The target is a bacterial glutaredoxin: MKIQIYTTQICPFCTAAKQLLSSKALPFDEIKVDNNPNLRAEMERLSGQYTVPQIWVSGSHVGGYTDLVECDRSGRLDAMLDD

The starting binder is a nanobody of 126 residues: QVQLVESGGGLVQAGGSLRLSCAASGRTEGIYAMGWFRQAPGKEREIVGAIKWSDGITYYADSVRGRVTISRDYAQNTVYLQMNSLKPEDTAVYYCAAEAIYRRGGGERPTAEYYWGQGTQVTVSS

The two are predicted to dock like this:
Amino acid sequence: MKIQIYTTQICPFCTAAKQLLSSKALPFDEIKVDNNPNLRAEMERLSGQYTVPQIWVSGSHVGGYTDLVECDRSGRLDAMLDD
Amino acid sequence: QVQLVESGGGLVQAGGSLRLSCAASGRTEGIYAMGWFRQAPGKEREIVGAIKWSDGITYYADSVRGRVTISRDYAQNTVYLQMNSLKPEDTAVYYCAAEAIYRRGGGERPTAEYYWGQGTQVTVSS
């Protein structure tokens, strides 16, 4: 899938991010980091951040929920998916 | 370590307005963002909007944009949801949510914690 999202099970803004992607009919791979310190550390290394959600689109790091919203509203999300 | 208590729910007529409050207590020094979600009967919980705590920048779902305003009282650790032009489809349980980031001394990595409130019922009659 062109979109990957790192999440935890009970994260409110992870829920919001997935709802945004689903509302646009965009498929994504969900990578759950619950009780997985190695996977969480990998997310932090790749993103430079320690919070969930973290989203990649076509291999480029977008950020968290608020970054995804801005990316979508600016038209960058659609542009990144065309690449 | 953060407790969230919503208030201000109730019955309101279509076209009316309602203001919800969510007070945070406990280890509130770490609060990074707060938000509002809602869940109508038989539906999944959906975001209404969110606010970043430090700068007050807000985000709103398309379904409510233009009809709601999120604000905060930084000193009281309280977030508000002002809802106007209410419609029957706005009927739901409204939940407050928070993201808190706690830094530890000695160069340890910060930790992030996520919290939900218990919810407050909003009913909009036609």

The site on the target combines helices and loops. The helices supply P12, F13, T15, A16 and Q19; R40, A41 and E44; and Y65, T66, V69, E70 and R73. The loops supply I10, C11, Y50, T51 and V52.

Every edit is made in the binder, whose three binding loops are CDR1, CDR2 and CDR3. Each variant is built from, and compared with, the best design so far, called the incumbent. All gains, losses and ties, like the structures behind them, are computed estimates rather than measurements.

## Variant 1: Y59H

Binder Y59, in CDR2, rests against target T66 and V69. What happens when Y59H gives it a smaller, more polar ring?

Result: Predicted binding is about unchanged, and the starting design remains the incumbent. H59 keeps the contact with target V69 but loses T66, suggesting that the full tyrosine ring is dispensable.

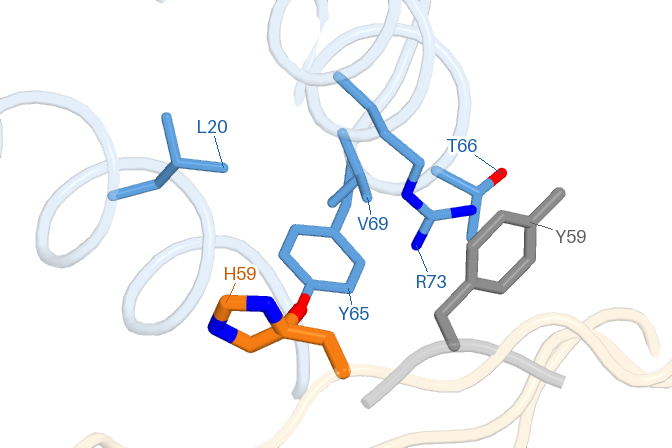
Y59H is shown with the old side chain gray, the new one orange, and target residues, including T66 and V69, blue. Throughout, dashed lines are the polar contacts of just the one model drawn; the description keeps to bonds found in a majority of the models.

## Variant 2: Y59T

Y59T replaces the same tyrosine with a short, branched side chain. Does the surface at target T66 and V69 need a ring?

Result: The score rates the two designs about equal, so the incumbent stays. T59 reaches both target residues, which may explain the tolerance, although binder I47 loses a backbone hydrogen bond to target Q19.

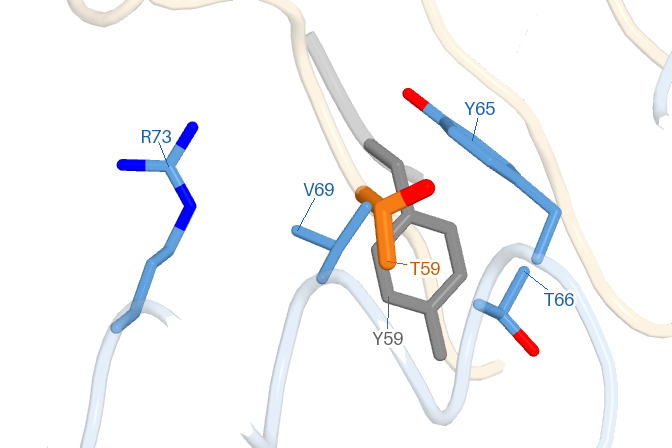
Y59T is shown beside target Y65, T66, V69 and R73.

## Variant 3: A33F, Y59F, R109K

Binder A33, in CDR1, touches target F13; Y59 meets target T66 and V69; and R109, in CDR3, forms a salt bridge with target E44. How do A33F, Y59F and R109K fare together?

Result: The combination makes little difference to predicted binding and is not kept. F33 touches target F13 and T66, F59 retains only T66, and K109 preserves the salt bridge. The edits may each be harmless, or their effects may cancel.

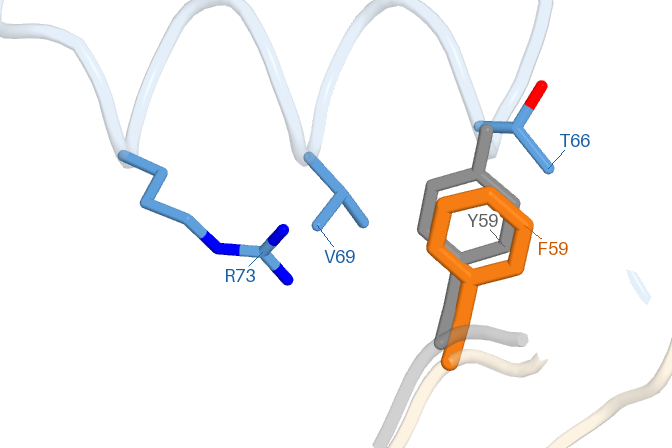
Y59F is shown with target T66, V69 and R73.

## Variant 4: Y114F

Binder Y114, in CDR3, lies against target C11, P12 and V52 and hydrogen-bonds to the V52 backbone. What follows when Y114F removes its hydroxyl?

Result: The edit is predicted to weaken binding and is dropped. No reliable pose emerges, but phenylalanine cannot make the hydroxyl's bond, so the target's V52 backbone probably needs a polar partner.

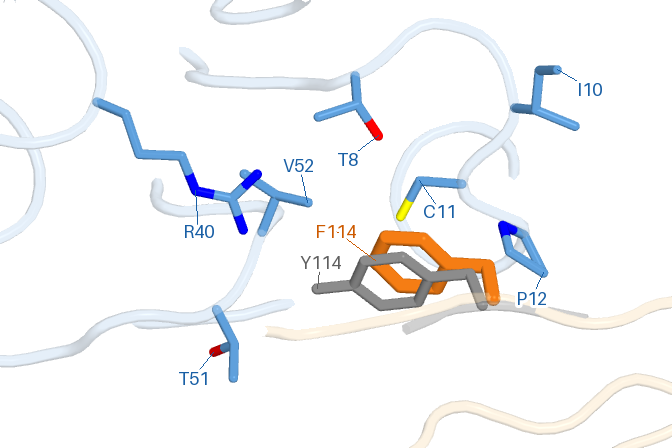
Y114F is overlaid on the incumbent's pose near target C11, P12 and V52.

## Variant 5: Y59L, R109H, Y114L

Y59L changes the contact with target T66 and V69, R109H the partner of target E44, and Y114L the ring beside target C11, P12 and V52. What is their joint effect?

Result: This variant is inferior by the score, and the incumbent stands. Its pose is uncertain. Leucine lacks Y114's hydroxyl and histidine is mostly uncharged, so polar interactions may be lost, though no single edit can be blamed.

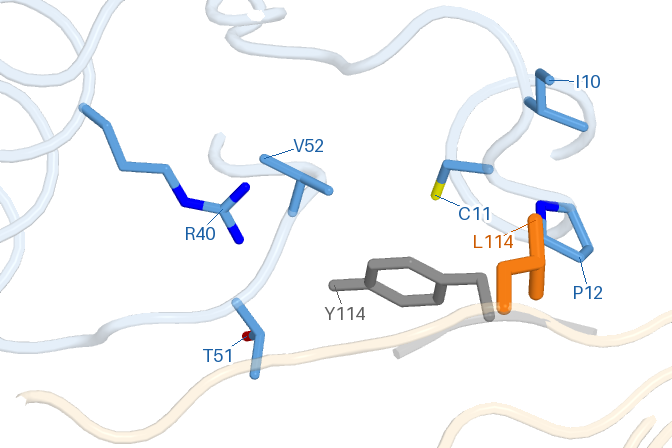
Y114L is overlaid on the incumbent's pose beside target C11, P12 and V52.

## Variant 6: G35N, Y59K, Y115A

Binder G35, in CDR1, only grazes target F13, as Y115, in CDR3, does target P12. What happens when G35N and Y115A accompany Y59K, at the contact with target T66 and V69?

Result: The set is predicted to weaken binding greatly and is discarded. With no dependable pose, contacts cannot explain the drop. One possibility is that asparagine needs room that glycine does not.

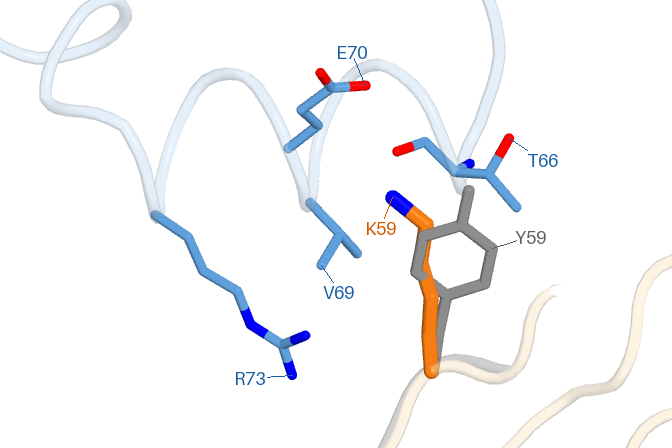
Y59K is overlaid on the incumbent's pose near target T66, V69, E70 and R73.

## Variant 7: Y59D

Y59D puts a short acidic side chain where tyrosine meets target T66 and V69. How does this surface respond?

Result: By the score, the variant is inferior, so Y59 stays. The binder cannot be placed with confidence. Since histidine and threonine are tolerated, the likely trouble is a negative charge beside nonpolar V69 and acidic E70 of the target.

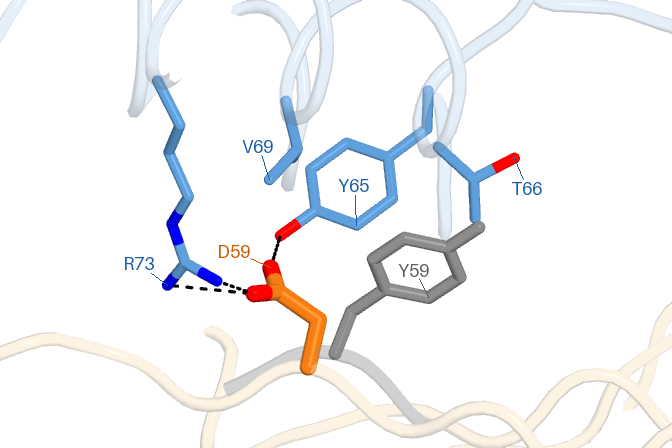
Y59D is shown with target Y65, T66, V69 and R73.

## Variant 8: R109I

Binder R109 pairs with target E44. What comes of R109I, which substitutes a branched hydrocarbon?

Result: Weaker binding is predicted, and R109 is retained. The pose is unresolved, but isoleucine cannot form a salt bridge, which suggests that the charge pair contributes.

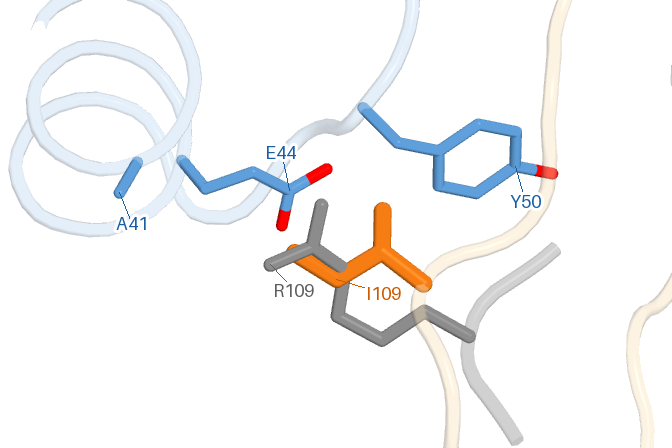
R109I is shown near target A41, E44 and Y50.

## Variant 9: Y32V, A112D, Y114H

Binder Y32, in CDR1, has no consistent target contact, and A112, in CDR3, just brushes target Y50 and T51. Binder Y114 touches target C11, P12 and V52 and bonds to the V52 backbone. What do Y32V, A112D and Y114H do together?

Result: They are predicted to strengthen binding greatly, and all three enter the new incumbent. H114 stays against target C11 and P12, while D112 touches target T51 and takes over the hydrogen bond to the V52 backbone. V32 still makes no lasting contact, and binder K52 now meets target T66. The transferred bond may explain why losing the tyrosine hydroxyl is acceptable here, unlike in Y114F, but the credit belongs to the set.

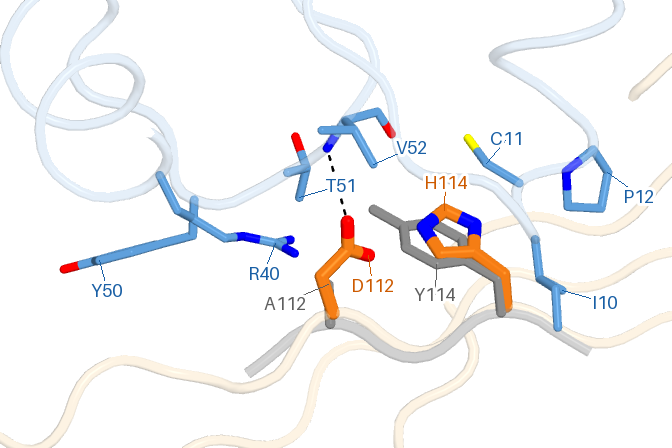
Y114H and A112D are shown with target C11, P12, R40, T51 and V52.

## Variant 10: E99V

Binder E99, in CDR3, lies against target F13. How does E99V, a smaller and uncharged replacement, compare?

Result: It is superior by the score and is carried forward. V99 still touches target F13; binder H114 gains contact with target V52, while binder A33 slips from F13. Removing a carboxylate beside a nonpolar ring plausibly lowers the cost of excluding water.

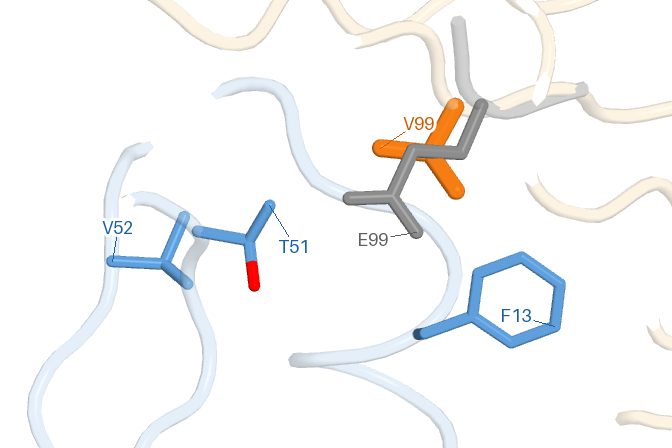
E99V is shown beside target F13, T51 and V52.

## Variant 11: D112I

In this incumbent, binder D112 touches target T51, bonds to the V52 backbone and also forms a salt bridge with target R40. What is the effect of D112I?

Result: Predicted binding weakens sharply, and D112 stays. I112 still touches target T51 but makes neither polar interaction, and binder H114 trades target V52 for I10. Nonpolar contact apparently cannot replace what aspartate supplies.

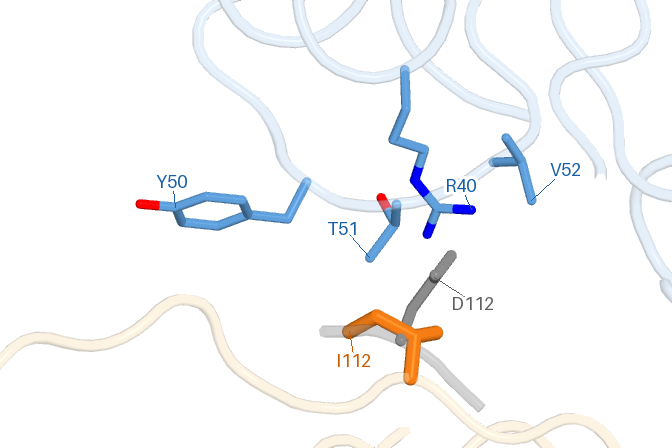
D112I is shown with target R40, Y50, T51 and V52.

## Variant 12: G35R, V99I, Y115S

Binder G35 skims target F13, binder V99 rests on that same ring, and binder Y115 scarcely reaches target P12. How does a variant with G35R, V99I and Y115S fare?

Result: It is far inferior by the score, and none of its edits is kept. There is no trustworthy pose to interpret. Crowding by the large arginine is plausible, but the other edits may contribute.

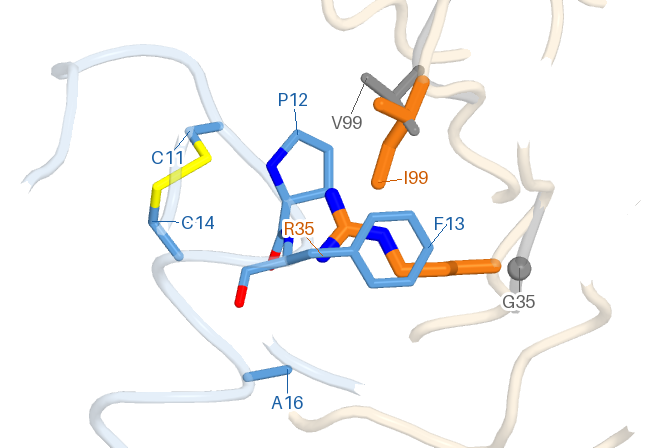
G35R and V99I are overlaid on the incumbent's pose near target P12, F13 and A16.

## Variant 13: A33L

Binder A33 now makes only glancing contact with target F13. What happens when A33L lengthens its side chain?

Result: The edit is predicted to strengthen binding and joins the incumbent. L33 reaches both F13 and T66 of the target, probably filling space that alanine leaves open. Phenylalanine reaches the same pair in variant 3, where accompanying edits obscure its effect.

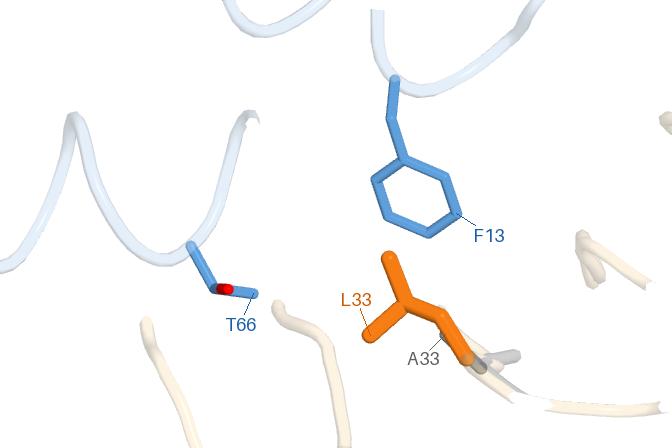
A33L is shown with target F13 and T66.

## Variant 14: L33F, Y59T, H114K

Binder L33 touches target F13 and T66, and H114 meets target C11, P12 and V52. Binder Y59 now lies along target T66, V69 and E70, hydrogen-bonding to the last. What do L33F, Y59T and H114K bring?

Result: Much weaker binding is predicted, so the incumbent holds. F33 moves to target C11 and P12, T59 to target P12 and F13, and K114 to target I10. Binder I101 and R103 gain contact with target Y50, while binder F37 loses target A16 and binder K52 loses target T66. The whole nanobody appears to shift, and the responsible edit cannot be singled out.

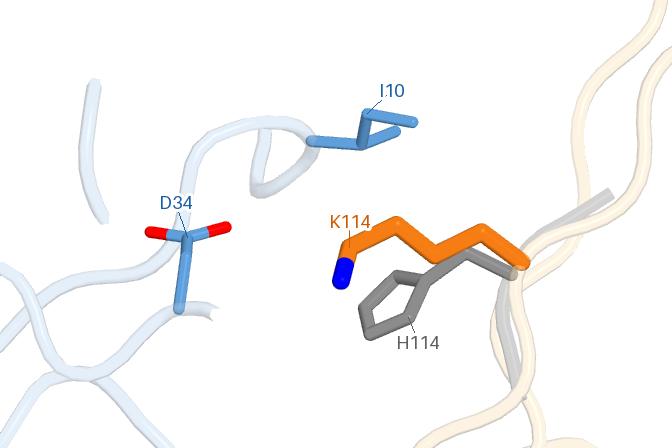
H114K is shown near target I10 and D34, with the incumbent overlaid on the variant's pose.

## Variant 15: V99Q

Binder V99 sits against target F13. What does V99Q, with its longer, polar but neutral side chain, do there?

Result: The designs are about level by the score, so V99 remains. Q99 keeps the contact with target F13 and hydrogen-bonds to the V52 backbone, while binder R109 comes near the similarly charged target R40. Because glutamine resembles glutamate in shape, the tie suggests that E99V helps mainly by removing charge.

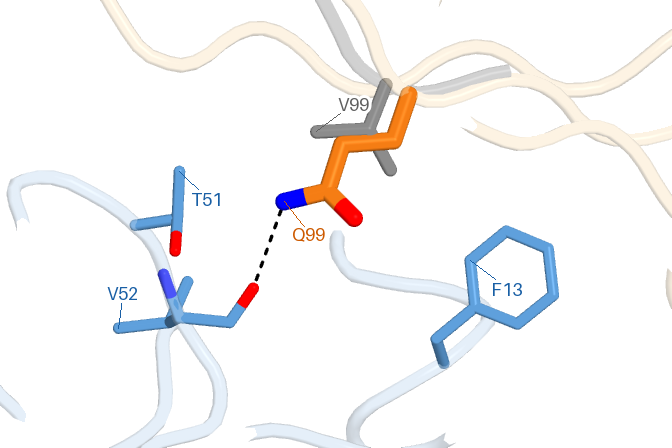
V99Q is shown beside target F13, T51 and V52.

## Variant 16: G35V

Binder G35 has no side chain and hardly meets target F13. What happens when G35V supplies a nonpolar one?

Result: The edit is predicted to weaken binding severely, and glycine stays. No clear pose is obtained. Valine may crowd the interface or disturb the nanobody's own packing, an inference that also fits the variants containing G35N and G35R.

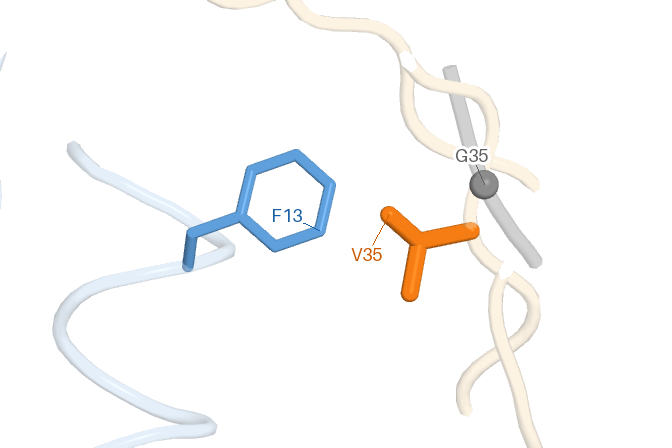
G35V is shown with target F13.

## The final design and its target

The best design is variant 13, which carries Y32V, A33L, E99V, A112D and Y114H. It is far superior to the start by the score, and its interface is predicted with confidence.

Its sequence is: QVQLVESGGGLVQAGGSLRLSCAASGRTEGIVLMGWFRQAPGKEREIVGAIKWSDGITYYADSVRGRVTISRDYAQNTVYLQMNSLKPEDTAVYYCAAVAIYRRGGGERPTDEHYWGQGTQVTVSS

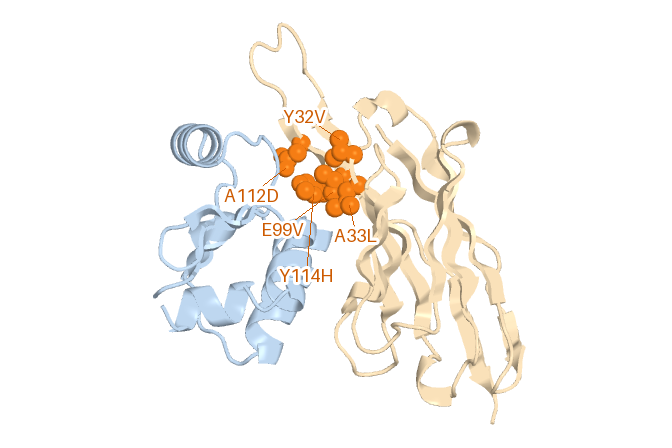
The final complex shows the target in pale blue, the binder in pale orange, and side chains that differ from the start as orange spheres.

The predictions favor a largely nonpolar cover over target P12, F13 and A16, supplied by binder L33, F37, I47, A50, A97, V99 and W116. Leucine suits binder position 33, where it spans target F13 and T66, and position 99 does best uncharged, as valine or glutamine.

Around that cover, they favor specific polar partners. Aspartate at binder position 112 serves both target R40 and the V52 backbone, alongside a histidine at 114 against target C11, P12 and V52. A positive side chain at binder position 109 pairs with target E44. The binder's framework adds hydrogen bonds to target Q19 and a salt bridge from D62 to target R73. Binder position 59 is more permissive, accepting histidine or threonine in the starting design.

The changes to avoid, on these predictions, are replacing binder G35, placing an acid at 59 or 99, exchanging the charge at 109 or 112 for a hydrocarbon, and leaving the target's V52 backbone without a hydrogen-bond partner.